Mutating a minibinder against thioredoxin

The target is thioredoxin from a Chloroflexota bacterium: MAEVEYITKNDFETKVLGSELPVLVDFTAAWCGPCKMVSPLVEELAGDWEGKARVYKMDVDSNPNLPVQYGVMGIPALLLFVKGAVAARVAGFKPKKQLLKTFESHL

The starting minibinder is: DDEEELEFLIYNRIELKKSKKHFERKVKRLIRKGELSEKNKRKYRRTRRKTKRRIRSLARQIRRARRRVLQ

All structures and binding outcomes here come from computational prediction, not from measurement.

1. S19W replaces a small serine in the binder's first helix that touches target W31 and hydrogen-bonds to the backbone of M73 and I75. The variant ranks far worse than the starting design, which remains the running best. The tryptophan reaches more of the target, but the I75 bond disappears and binder F23 loses target V60 and M73. The site probably needs a small polar group, with a large ring crowding its neighbours.

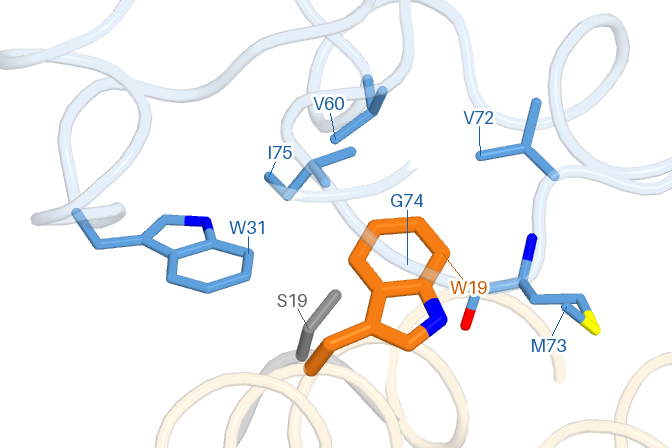
S19W near target W31, M73 and I75, with the old side chain gray, the new one orange and target residues blue. Here and below, any dashes link polar atoms that lie close in one sampled model; the text counts only contacts that most of the models share.

2. F23Q+T47D changes both helices. Binder F23 lies against target V60, P67, M73 and I75, while T47 touches target G71. Predicted affinity is much lower, and the pair is dropped. Q23 bonds to the target's V72 backbone but keeps only M73 from the original patch, and D47 also meets M73. Stripping the ring from a hydrophobic surface is a likely cost, though the aspartate may share the blame.

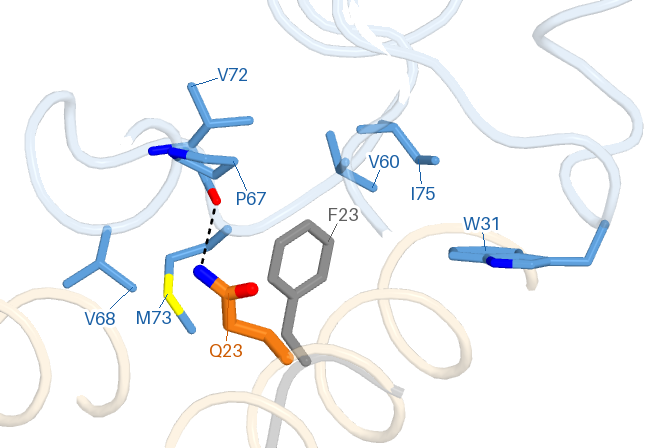
F23Q with target V60, P67, V72, M73 and I75.

3. E15I alters a first-helix glutamate that rests against target P34 and hydrogen-bonds to the backbone of G33, both in the active-site motif. This ranks far worse and is not kept. Isoleucine still touches the proline but cannot make the bond, which suggests that nonpolar contact alone is not enough here.

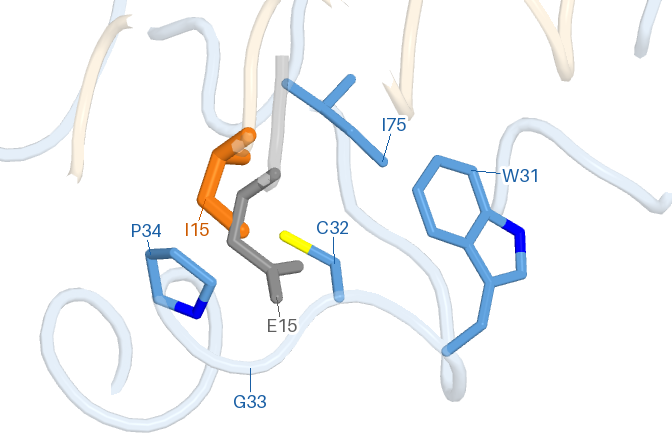
E15I beside target G33 and P34.

4. N12M+R48L changes binder N12, which has no consistent target contact, and R48, which lies against target M73 from the second helix. The design ranks better and becomes the running best. M12 reaches target P34 and F93, L48 keeps the M73 contact, and binder F8 and T47 pick up target M37 and M73, respectively. Both new side chains plausibly suit their nonpolar surroundings, but neither is tested alone, so the credit stays with the pair.

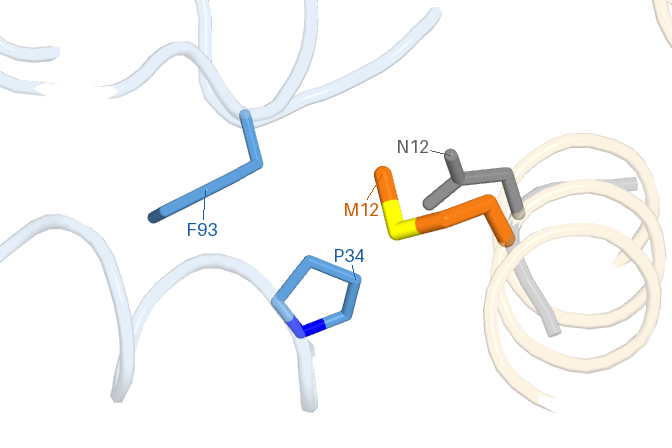
N12M with target P34 and F93.

5. K43M replaces a second-helix lysine that touches target Q69 and hydrogen-bonds to its backbone. Predicted affinity is higher, so the mutation joins N12M+R48L in the running best. The methionine settles against target G71, while the Q69 bond and binder N40's contact with target V68 are lost. A flexible nonpolar chain may fit well over the glycine's exposed backbone, and the lysine's bond was perhaps worth little in competition with water.

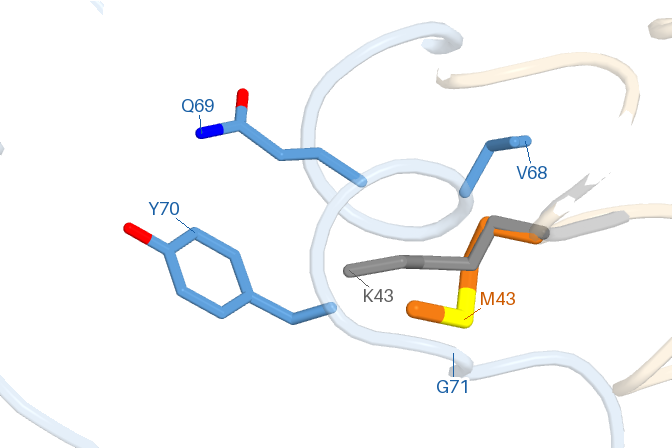
K43M near target V68, Q69 and G71.

6. N40D puts a negative charge on a second-helix residue that now touches target Q69. The ranking is essentially unchanged, and N40 stays. The aspartate only grazes target V68 and Q69, consistent with a peripheral position that contributes little with either side chain.

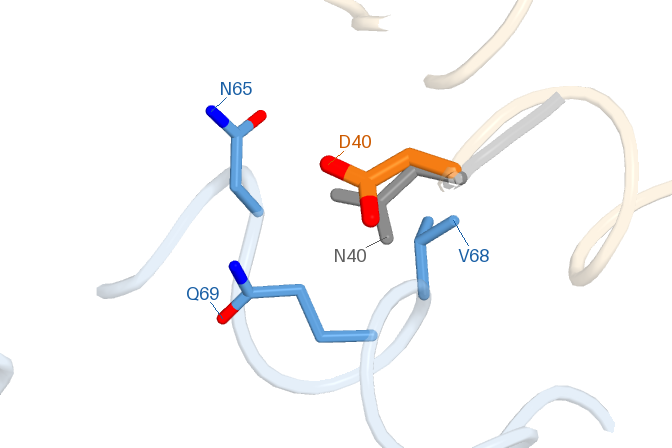
N40D with target N65, V68 and Q69.

7. L70A shortens a leucine near the binder's C-terminus that has no regular contact with the target. Predicted affinity stays about level, and the mutation is not carried forward. Alanine makes no lasting contact either, so this end of the helix appears to lie outside the interface.

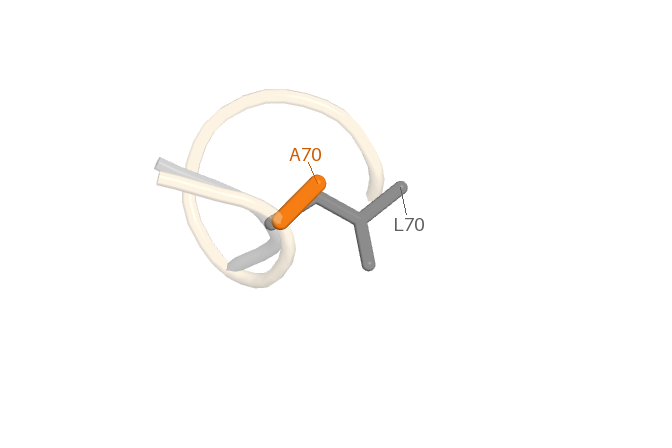
L70A, with no target residue close enough to be drawn.

8. R54L replaces a second-helix arginine that only brushes target G74, A91 and G92. The result is a far worse ranking, and R54 is retained. The variant cannot be placed on the target with confidence. Such faint contacts do not explain so large a loss; the arginine's charge or its role in the binder's own structure might matter.

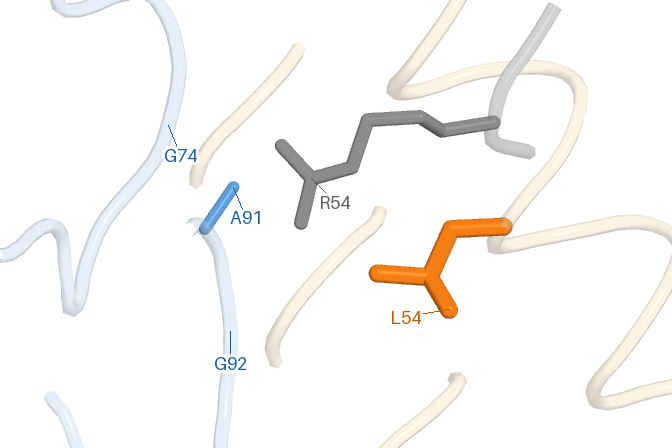
R54L near target G74, A91 and G92.

9. Y11L+H22E changes two first-helix residues: Y11 covers target G33 and P34, and H22 touches target W31 and hydrogen-bonds to D61. Predicted affinity is far lower, so both are discarded. No reliable binding geometry emerges. Leucine lacks the flat face that tyrosine offers the proline, and glutamate would put a negative charge beside target D61. Either could be responsible.

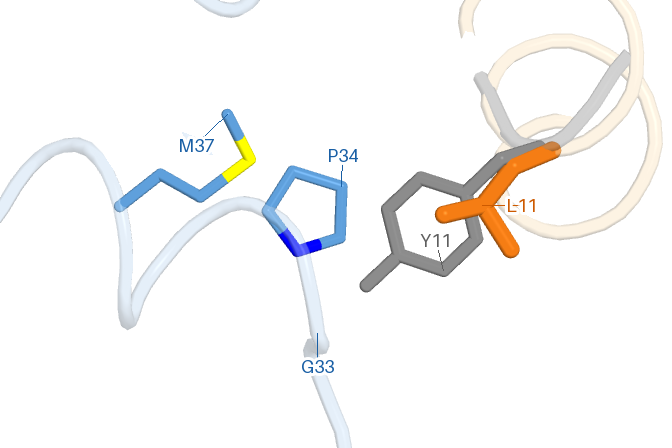
Y11L overlaid on the running best's pose, with target G33, P34 and M37.

10. F23D puts a carboxylate in place of the binder ring that, in the running best, contacts target V60, P67 and M73. It ranks far worse and is set aside, with no dependable model of the complex. This single mutation isolates position 23. Aspartate would leave the hydrophobic patch poorly covered and bring a charge to a surface ill suited to it.

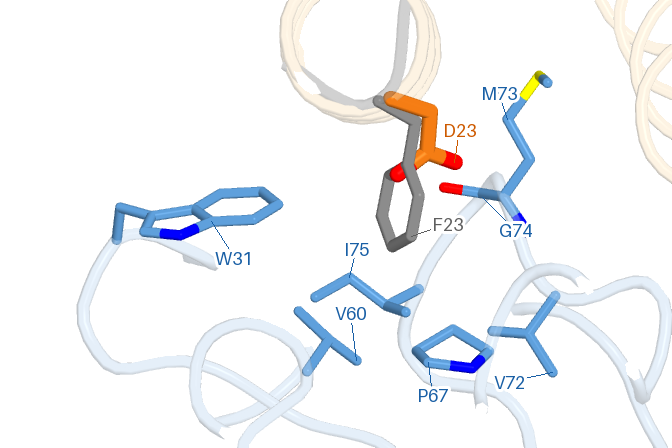
F23D overlaid on the running best's pose, with target V60, P67, M73 and I75.

11. M43I+Y44M alters adjacent second-helix residues, M43 against target G71 and Y44 against target M73. The running best stands, as this pair ranks far worse. I43 only skims target V68, Q69 and G71, although M44 still meets M73. Binder N40 regains target V68, but L16, K20 and F23 lose target G74, M73 and P67, respectively. The shorter, branched isoleucine or the missing tyrosine ring may change how both helices sit, so hydrophobicity alone seems insufficient.

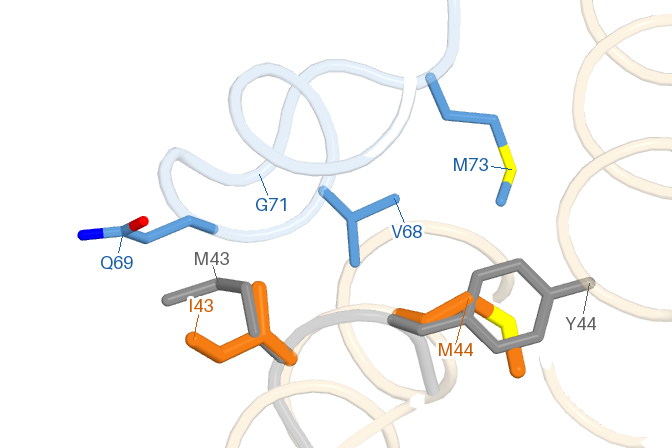
M43I+Y44M with target V68, Q69, G71 and M73.

12. E15R+L48F reverses the charge of the binder glutamate bonded to the target's G33 backbone and enlarges the leucine against target M73. Predicted affinity is much lower, and neither mutation is kept. The prediction settles on no trustworthy arrangement. Arginine cannot accept a hydrogen bond as glutamate does, which fits the result with E15I, though phenylalanine might also crowd the target's methionine.

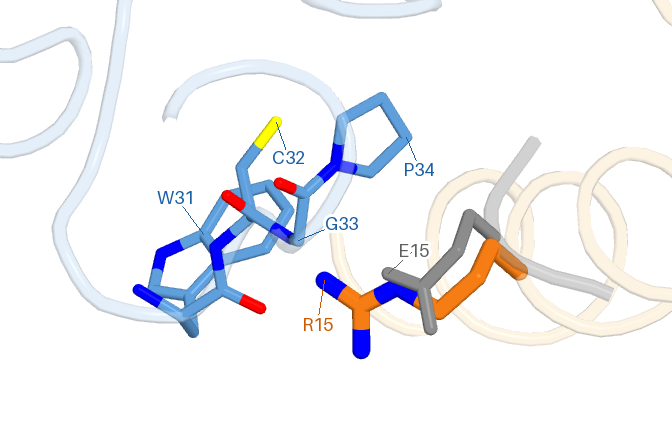
E15R overlaid on the running best's pose, with target W31, C32, G33 and P34.

13. F23K+V27A replaces the binder ring on target V60, P67 and M73, and trims a valine one turn along that lightly contacts target V68. This variant ranks far worse and is dropped; its position on the target is uncertain. Glutamine, aspartate and lysine at 23 all accompany large losses, pointing to a need for nonpolar bulk whatever the charge. The effect of V27A cannot be separated out.

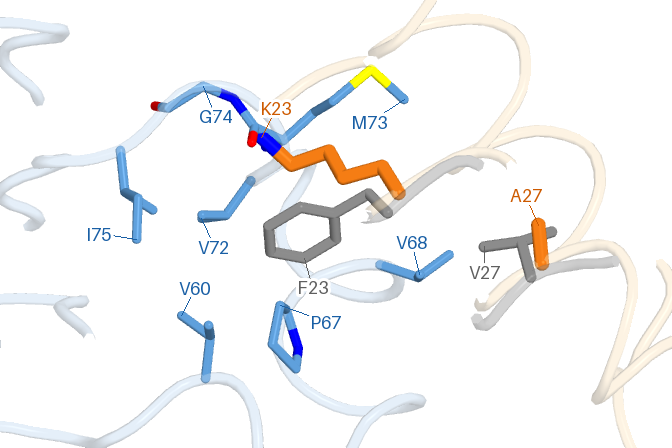
F23K+V27A overlaid on the running best's pose, with target V60, P67, V68 and M73.

14. Y11D+V27P changes the binder tyrosine over target G33 and P34 together with the valine at the edge of target V68. Predicted affinity ends up far lower, leaving the running best in place. There is no convincing bound model to inspect. Aspartate gives up the ring against the target's proline, while a proline at 27 could distort the binder's first helix.

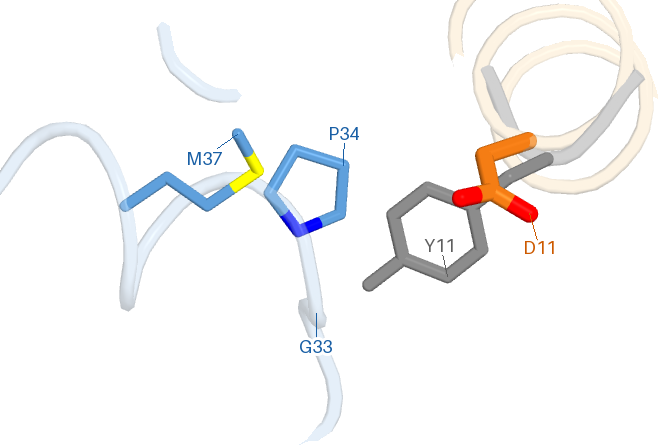
Y11D overlaid on the running best's pose, with target G33, P34 and M37.

15. M12I+E15F changes two binder residues that touch target P34, with E15 also bonding to the G33 backbone. The pair ranks far worse and is not adopted. Its docking is too uncertain to give contacts. Phenylalanine, like isoleucine and arginine, cannot reproduce the glutamate's bond, and the branched isoleucine at 12 may also lack methionine's reach.

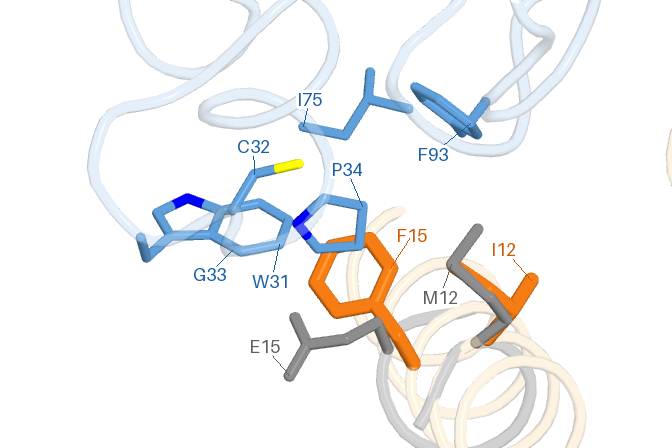
M12I+E15F with target G33, P34 and F93.

16. Y11I+E15D replaces the binder tyrosine on target G33 and P34 and shortens the glutamate bonded to G33 by one carbon. Predicted affinity is far lower, and the running best is unchanged. I11 has no sustained contact, while D15 touches target P34 but misses the backbone bond. Binder L16 also loses target G74, and K26 gains a contact with target D61. Length as well as charge seems to matter at 15, although the lost tyrosine could account for much of the drop.

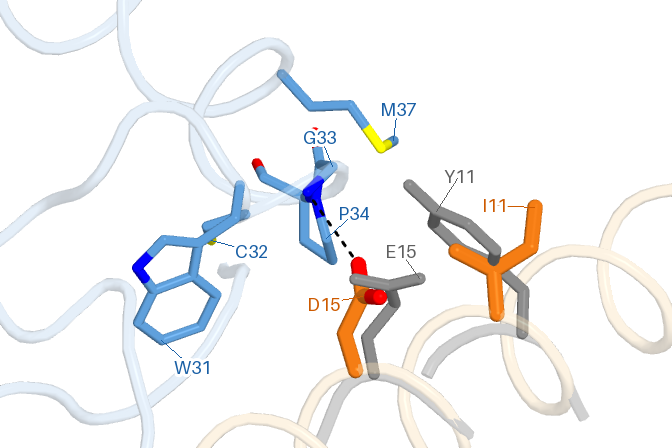
Y11I+E15D with target G33, P34 and M37.

The overall best is the design from trial 5, carrying N12M+K43M+R48L. It ranks far better than the start, and its interface is predicted with confidence.

Its sequence is: DDEEELEFLIYMRIELKKSKKHFERKVKRLIRKGELSEKNKRMYRRTLRKTKRRIRSLARQIRRARRRVLQ

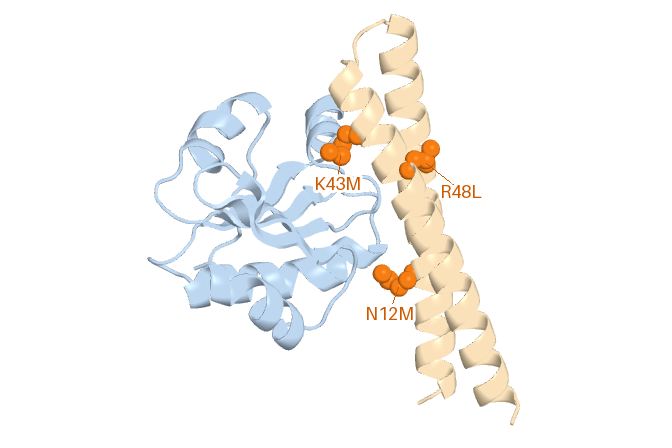
The final complex, with the target pale blue, the binder pale orange and side chains that differ from the start as orange spheres.

The predictions favor a binder that covers this target's nonpolar surface while keeping a few well-placed hydrogen bonds. Single mutations make the clearest case for a large hydrophobic ring at binder 23 against target V60, P67 and M73, a glutamate at 15 reaching the G33 backbone, and a small serine at 19 bonding to the backbone of M73 and I75. They also favor methionine over lysine at 43, against target G71, and arginine over leucine at 54, for unclear reasons.

Paired mutations suggest, less directly, keeping binder Y11 over target G33 and P34, H22 by target W31 and D61, and Y44 on target M73, with methionine at 12 by P34 and leucine at 48 by M73. Binder F8 against target M37 and F93, and the salt bridge from binder K26 to target D61, are part of the modelled interface but go untested. Positions 40 and 70 tolerate the changes tried.

The predictions argue against polar or charged residues at 23, bulk at 19, and anything at 15 that gives up the backbone bond. Added hydrophobicity appears to help only where the side chain fits and the key hydrogen bonds survive.